Minibinder edits against universal stress protein UspA5, mutant by mutant

The surface covered here belongs to UspA5, a universal stress protein from Methanosarcinaceae. It combines a greasy helix face, an exposed strand edge and a few charged or aromatic residues around the rim. The binder is an 82-residue minibinder. Everything below, structures and binding outcomes alike, was computed by models, and none of it was measured at the bench.

Target sequence: MEGSHFKRILIATDGSENAERAASYGINLAKAADAEVDALYVISTQHAVTTRTVKSWSEGLEEYLTNKGRAAINYVEKLGKEAGLEVKPTFLKGIPADKILEYAQENNIDLIIMGTQGLTGIKKFLIGSVAEKVVRHSTVPVMVIR
Starting binder sequence: SAREEVRRAREEVRELMDLVRELAEEGLVPLKDILIVFPPPPSSGRDADEYAREAMRAFFEGGDIESYVELMEEIMEEMAEQ

Modelled complex:
Amino acid sequence: MEGSHFKRILIATDGSENAERAASYGINLAKAADAEVDALYVISTQHAVTTRTVKSWSEGLEEYLTNKGRAAINYVEKLGKEAGLEVKPTFLKGIPADKILEYAQENNIDLIIMGTQGLTGIKKFLIGSVAEKVVRHSTVPVMVIR
Amino acid sequence: SAREEVRRAREEVRELMDLVRELAEEGLVPLKDILIVFPPPPSSGRDADEYAREAMRAFFEGGDIESYVELMEEIMEEMAEQ
């Protein structure tokens, strides 16, 4: 097949309903493109920088986010299995936008797919800060689902 | 070369949009809820960050992906002729 530019697709998820829709569309796209799929959840460390909480409270939040990450990745794997695709699960810890961009570059990702969840308040700025940073700095196409 | 970068970029846009349009015909992807931001070719001289911000802002203010793709293809065609 000449000109196939999309062989490895990254679905970045935070487990939100918006991210689940993004994953569904991403799996459908990957099947049509005959592409490999990586699924990434980033356990955010930003909360530790902005709070002066006791250590046990911070550890509880991290465990909660890890459990949410497992559920989020399991959902993407389930969608992949239903479509006849194997999904490569990955968990990273750090600043979400940075880790998504770093992963995509290091793993030769051809397309990043993600939702826009994460913003509250002003409606005309319904794009999440993670998605905004990824779109602004990506060297590959980024598909954003609202 | 700059011309090869632009040609490749245009092929990527065409390939991805063809896939998305086909999926939309099958009801598997809703075009109105999707934006695809393509980074400008490295040699284009375009500020990728500013371009991405403008695309995102316009999309969330009621634009659609087909209008952005048409604009982007015009820009790339312009760059290929430089």
């Amino acid at each position: 097949m000449e000109g196939s530019h999309f062989k490895r697709i990254l679905i970045a998820t935070d487990g939100s309903e918006n991210a689940e829709r993004a994953a569904s569309y991403g799996i459908n796209l990957a099947k049509a493109a005959d592409a490999e799929v990586d699924a990434l959840y980033v356990i955010s460390t930003q909360h530790a920088v902005t709070t002066r909480t006791v250590k046990s409270w911070s550890e509880g939040l991290e465990e909660y986010l890890t459990n949410k990450g497992r559920a989020a990745i399991n959902y993407v794997e389930k969608l992949g299995k239903e479509a006849g695709l194997e999904v490569k699960p990955t968990f990273l810890k750090g600043i979400p936008a940075d880790k998504i961009l770093e992963y995509a570059q290091e793993n030769n990702i051809d397309l990043i797919i993600m939702g826009t969840q994460g913003l509250t308040g002003i409606k005309k700025f319904l794009i999440g800060s993670v998605a905004e940073k990824v779109v602004r700095h990506s060297t590959v196409p980024v598909m954003v689902i609202r | 070369s700059a011309r090869e970068e632009v040609r490749r970029a245009r092929e990527e846009v065409r390939e991805l949009m063809d896939l998305v349009r086909e999926l939309a015909e099958e009801g598997l992807v809703p075009l109105k809820d999707i934006l695809i931001v393509f980074p400008p070719p490295p040699s284009s001289g375009r500020d990728a960050d500013e371009y991405a911000r403008e695309a995102m802002r316009a999309f969330f203010e009621g634009g659609d992906i087909e209008s952005y793709v048409e604009l982007m293809e015009e820009i790339m065609e312009e760059m290929a002729e430089q």

In the starting model, the binder's helix 1 lay over the target's His5 and Phe6 and the helix residues Asn28, Leu29, Ala32 and Ala33. Its strand 1 paired by backbone with the target's Val142 and Val144. Its helix 2 covered Ile127, Val135, Arg136 and Arg146. Helix 3 had no steady contact with the target. Each mutant below was compared with the working design, meaning the best one so far.

1. Arg8→Ile, Leu16→Phe and Val20→Pro, all in helix 1. This triple mutant probably impaired binding badly, by prediction, and the working design stayed as it was. Arg8 had packed against the target's His5, and Ile8 held nothing steadily. Phe16 kept Phe6 and Leu111 and reached Pro141, but lost Leu29. Glu15 also lost its hydrogen bond to the His5 backbone. Proline tends to disrupt a helix, which may have contributed, though the three edits can't be separated.

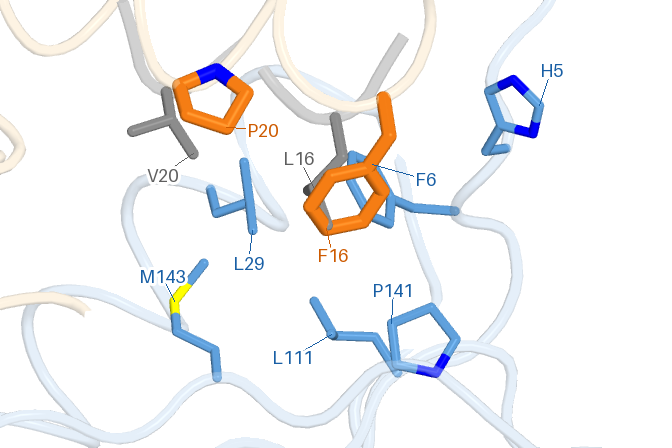
Leu16→Phe and Val20→Pro, with the old side chains gray, the new ones orange and target residues, including Phe6, Leu29 and Leu111, blue. In every panel, a dashed line is a polar contact in that particular model; some don't hold up in repeat predictions, and the text doesn't count them.

2. Val29→Leu, in the loop after helix 1, and Ile36→Val, in strand 1. Versus the working design, this mutant was predicted to be an equally good binder, so it was not carried forward. Leu29 still packed against the target's Tyr25, and Val36 still packed against Met143. Both swaps exchanged one greasy side chain for another of similar size, which probably explains the small effect.

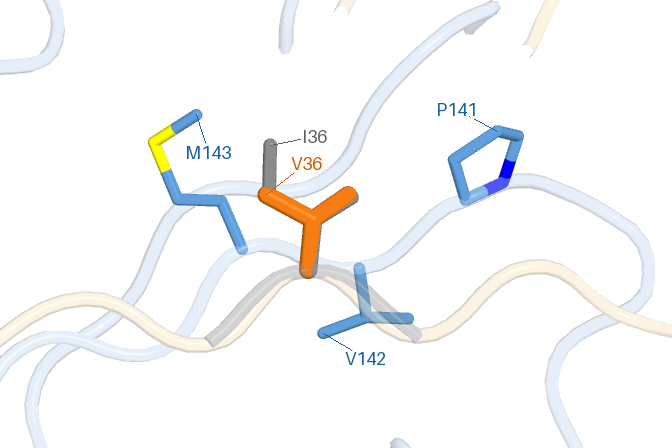
Ile36→Val beside the target's Pro141, Val142 and Met143.

3. Arg53→Ser, in helix 2. With this edit, the predicted affinity for the target stayed about where it was, and the working design was kept. Arg53 had packed against the target's Arg136 despite their like charges. Ser53 made a hydrogen bond to Arg136 instead, and Asp49 gained one through its backbone. Removing a like-charge pairing may have offset the lost packing.

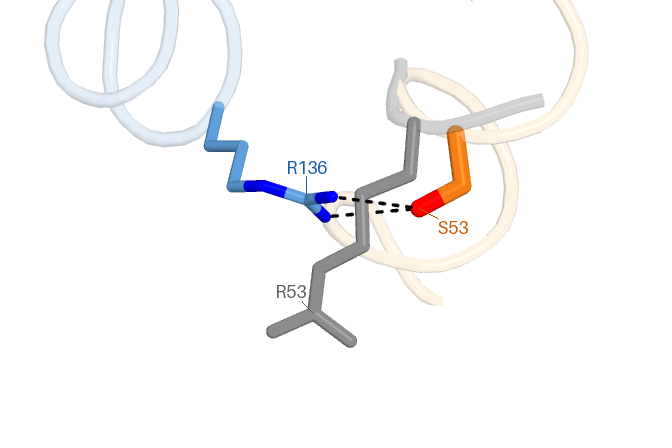
Arg53→Ser facing the target's Arg136.

4. Ile36→Leu, in strand 1, and Phe38→Tyr, in the loop just after it. Scored by the model, this mutant came out detrimental, and the working design stood. Tyr38 still packed against the target's Pro141, but Leu36 made only marginal contact where Ile36 had packed against Met143. Asp33 also lost its salt bridge with Arg146. The weaker hold on Met143 may have mattered, but the pair leaves the blame unassigned.

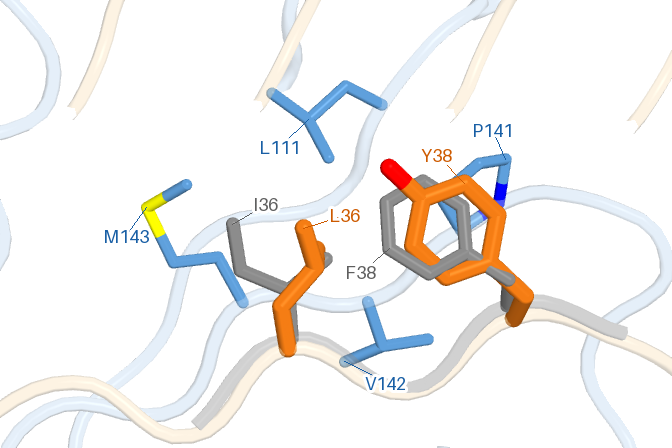
Ile36→Leu and Phe38→Tyr near the target's Leu111, Pro141, Val142 and Met143.

5. Arg8→Lys, in helix 1. Effect on the binder's hold on the target: neither tighter nor looser, by prediction, so the edit was not adopted. Lys8 lost the packing that Arg8 had against His5, and the salt bridge from Asp33 to the target's Arg146 disappeared too. The positive charge at position 8 was kept, and the contact with His5 was apparently not essential.

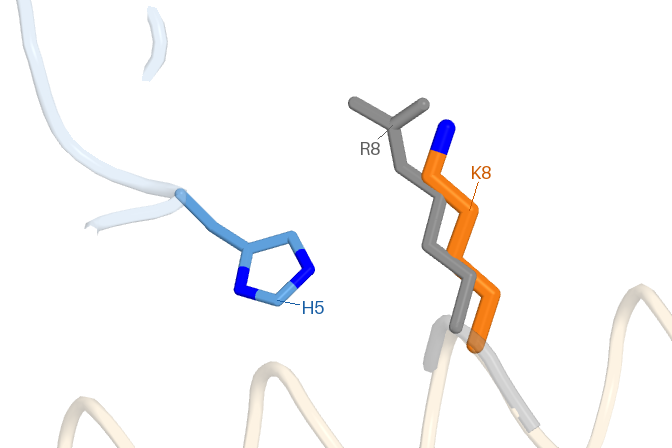
Arg8→Lys near the target's His5.

6. Ala48→Gly, in helix 2. This edit probably made no difference to binding, according to the model, and the working design was unchanged. Ala48 had only grazed the target's Arg136, and Gly48 touched nothing steadily. With so little contact to lose, a flat result is unsurprising.

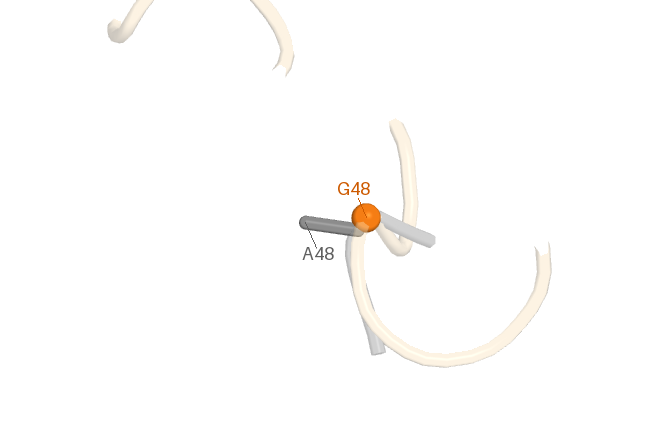
Ala48→Gly, with no target residue close enough to be drawn.

7. Glu12→Asp and Leu16→Gln, in helix 1, and Asp49→Leu, in helix 2. Versus the working design, this mutant was predicted to be a much weaker binder, and it was dropped. Asp12 gained a hydrogen bond to the target's His5 but no longer packed against Phe6. Gln16 gave up Leu29 and Leu111, keeping Phe6 and adding His5. Leu49 still packed against Arg136, without the salt bridge Asp49 had made. A polar side chain among greasy neighbors is a plausible contributor, as is the lost charge pair; the mutant can't say which weighed more.

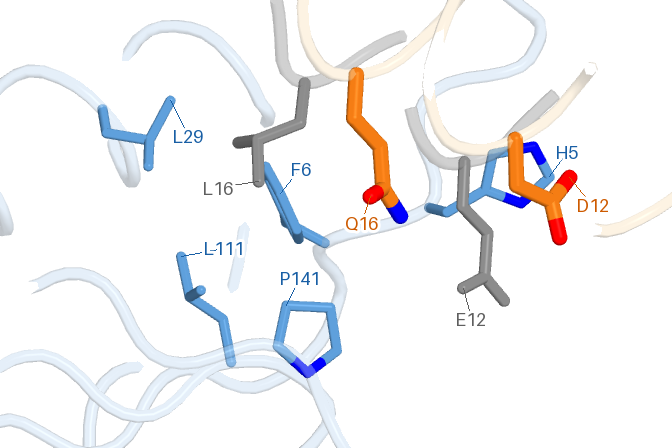
Leu16→Gln and Glu12→Asp around the target's His5, Phe6, Leu29, Leu111 and Pro141.

8. Glu11→Tyr and Leu23→Ile, in helix 1, and Arg53→Glu, in helix 2. With these edits, the predicted affinity for the target fell, and the working design remained. Tyr11 packed against His5, and Glu53 formed a salt bridge with the target's Arg136, both apparent gains. Ile23, however, gave up Asn28 and Ala32 and packed against Tyr25 and Leu29. Pro30 lost Tyr25 as well. The losses around the target's helix may have outweighed the new contacts, though no edit was tested alone.

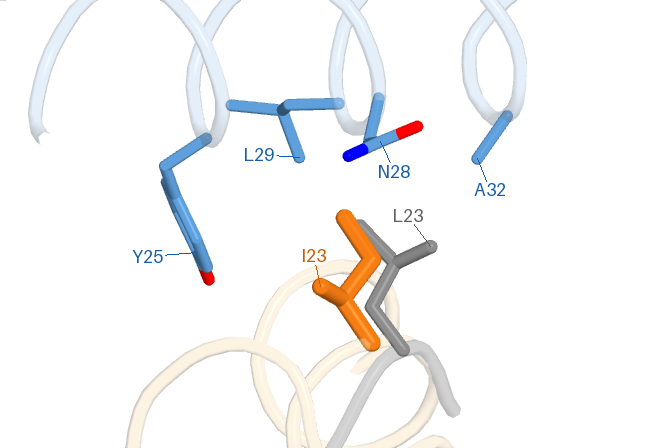
Leu23→Ile against the target's Tyr25, Asn28, Leu29 and Ala32.

9. Pro30→Arg, in the loop before strand 1, and Ile65→Leu, in helix 3. Scored by the model, this mutant was beneficial, and both edits were carried into the working design. Pro30 had packed against the target's Tyr25; Arg30 met it with a backbone hydrogen bond. Asp33 let go of the Arg146 side chain and made a hydrogen bond to Tyr25. Position 65 had no steady target contact before or after. The added polar contacts with Tyr25 may have helped, but the share due to Ile65→Leu is unknown.

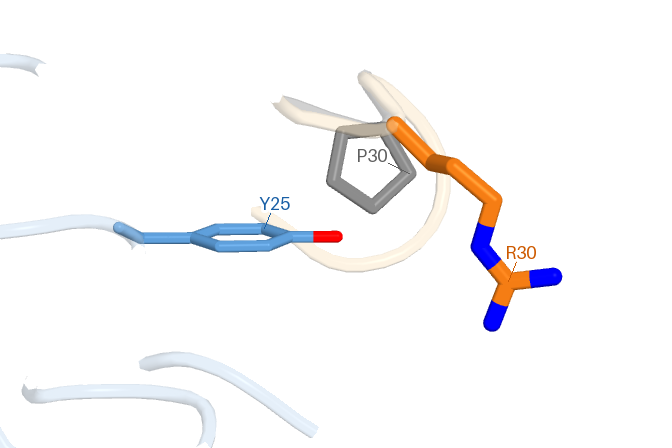
Pro30→Arg beside the target's Tyr25.

10. Leu23→Phe, in helix 1, Val37→Ala, in strand 1, and Phe59→Met, in helix 2. Effect on the binder's hold on the target: looser, by prediction, so the working design stayed put. Phe23 kept Asn28, Leu29 and Ala32. Ala37 kept its packing against the target's Val135 and its backbone pairing with Val142. Met59 lost the packing that Phe59 had against Arg146. Losing an aromatic face beside a positive charge is one possible reason, but the three edits came together.

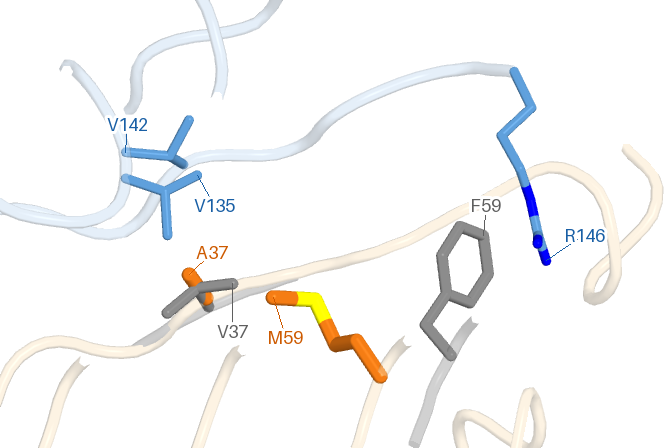
Val37→Ala and Phe59→Met near the target's Val135, Val142 and Arg146.

11. Ala2→Tyr and Leu19→Ile, in helix 1, and Phe59→Trp, in helix 2. This mutant probably improved binding, according to the model, and all three edits joined the working design. Tyr2 touched nothing steadily, as Ala2 had not. Ile19 kept Ala33 but gave up Leu29 and Ala32. Trp59 still packed against the target's Arg146, as Phe59 had. The larger aromatic ring is a possible source of the gain, though nothing here isolates it.

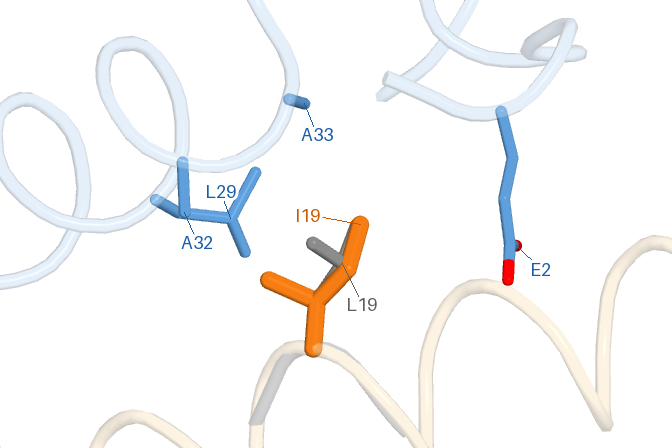
Leu19→Ile near the target's Glu2, Leu29, Ala32 and Ala33.

12. Leu31→Lys, in the loop before strand 1, with Ala52→Val and Phe60→Glu, in helix 2. Versus the working design, this mutant was predicted to be about an equally good binder, and it was not adopted. Position 31 had no steady contact either way, and Val52 kept the target's Val135 and Arg136. Phe60 had packed against Phe125, Leu126 and Ile127, whereas Glu60 only skimmed the first two. That loss would suggest a penalty, and the contacts don't explain why none appeared.

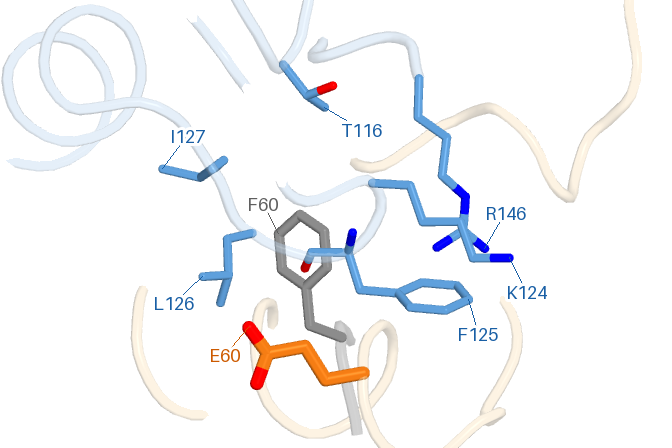
Phe60→Glu among the target's Thr116, Lys124, Phe125, Leu126, Ile127 and Arg146.

13. Asp18→Arg, in helix 1. With this edit, the predicted affinity for the target stayed about the same, and the working design was kept. Neither Asp18 nor Arg18 had a steady target contact, so even a full reversal of charge had little nearby to act on.

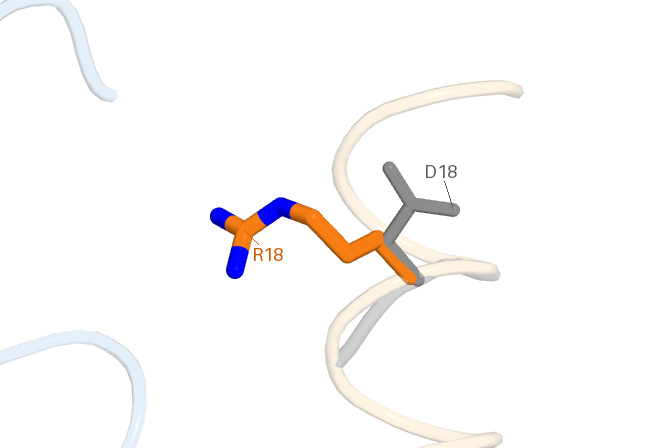
Asp18→Arg, with no target residue close enough to be drawn.

14. Val20→Tyr, in helix 1, Val29→Leu, in the following loop, and Phe38→Val, in the loop after strand 1. Scored by the model, this mutant was strongly detrimental and was discarded. Tyr20 gained packing on the target's Leu29 and Met143 and a hydrogen bond to the Tyr25 backbone. Leu29 of the binder still packed against Tyr25, and Val38 against Pro141. Leu23, though, lost the target's Leu29. The bulk of Tyr20 may have crowded its neighbors, but that is only a guess.

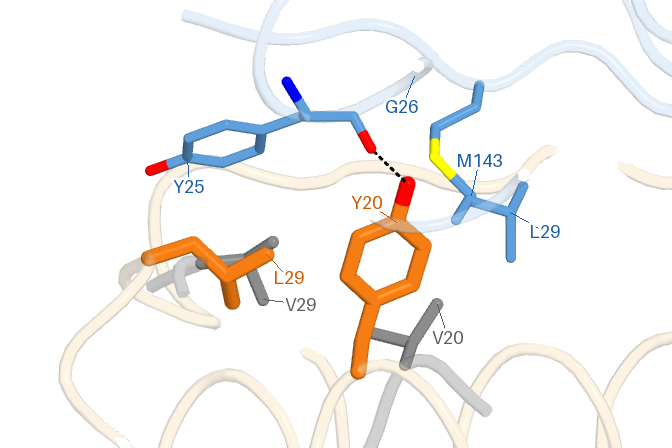
Val20→Tyr and Val29→Leu near the target's Tyr25, Gly26, Leu29 and Met143.

15. Asp33→Ile, in the loop leading into strand 1. Effect on the binder's hold on the target: much looser, by prediction, and the working design stood. Asp33 had made a hydrogen bond to the target's Tyr25 and a backbone pairing with Arg146. Ile33 had neither, packing against Tyr25 and Ile145 instead. Lys32 lost its backbone hydrogen bond to Arg146, and Glu11 lost His5. This was a single edit, so the drop belongs to it; a greasy side chain cannot replace the polar contacts of aspartate.

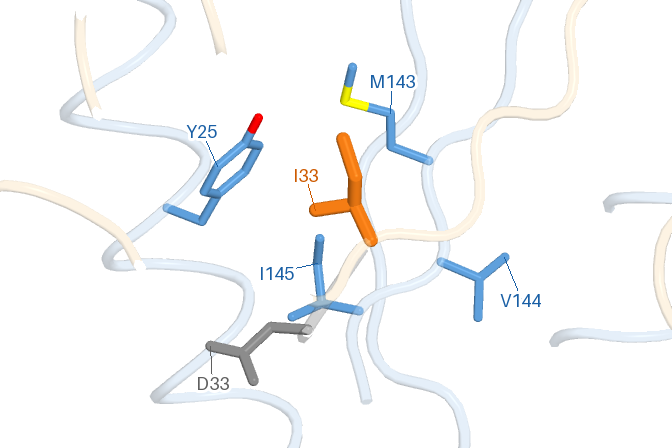
Asp33→Ile near the target's Tyr25, Met143, Val144 and Ile145, with the old binder laid onto the new pose.

16. Met76→Leu, in helix 3. This edit probably improved binding, according to the model, and it was carried forward. Neither Met76 nor Leu76 had a steady contact with the target, so the interface does not explain the gain. An indirect effect through the binder's own packing is possible, but unproven.

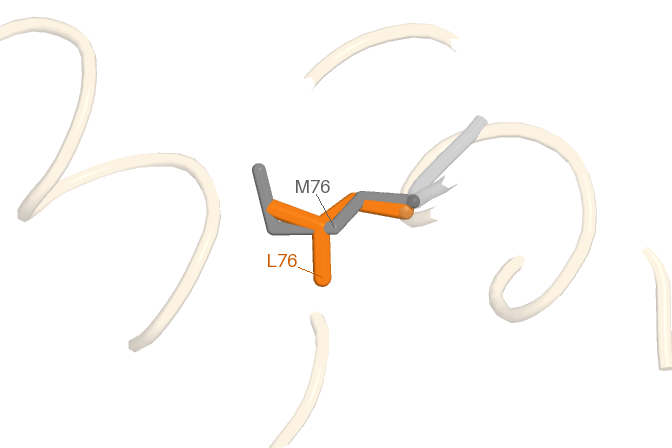
Met76→Leu, with no target residue close enough to be drawn.

That last mutant was the best of the run, predicted to bind far better than the start. It carried Ala2→Tyr, Leu19→Ile, Pro30→Arg, Phe59→Trp, Ile65→Leu and Met76→Leu.

Final binder sequence: SYREEVRRAREEVRELMDIVRELAEEGLVRLKDILIVFPPPPSSGRDADEYAREAMRAWFEGGDLESYVELMEEILEEMAEQ

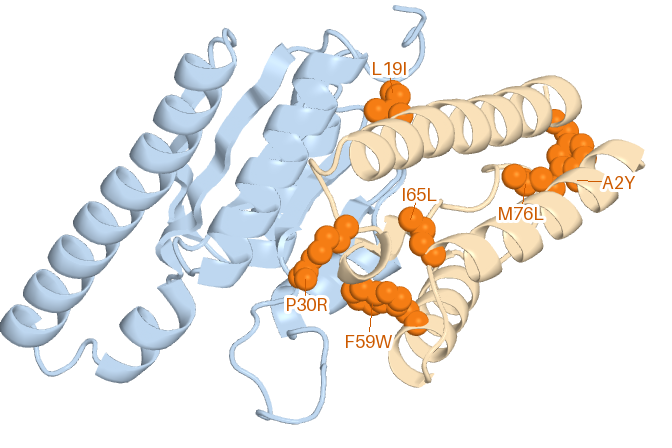
The whole final complex, with the target pale blue, the binder pale orange and the side chains that differ from the start shown as orange spheres.

So what does this target want from a binder? The predictions favor a greasy stripe on helix 1. Leucine at 16 and 23 suits the target's Phe6, Leu29 and Leu111, and every replacement there sat in a weaker mutant, though always in company. Isoleucine was accepted at 19.

Position 33 is the clearest case: keep aspartate, which serves Tyr25 and Arg146, and avoid a greasy replacement. Next to it, arginine at 30 came with a gain. In strand 1, isoleucine or valine at 36 looks safe against Met143, while leucine is doubtful. Phenylalanine at 38 is the cautious choice beside Pro141.

On helix 2, an aromatic at 59 is favored near Arg146, tryptophan probably most of all. Aspartate at 49 gives Arg136 an opposite charge, and its only replacement appeared in a much weaker mutant. Position 53 is more forgiving, since serine did as well as arginine. Avoid proline at 20, and treat tyrosine there with suspicion; both came in much weaker mutants, but neither was tested alone. Finally, don't ignore residues away from the interface: leucine at 76 helped by prediction without touching the target.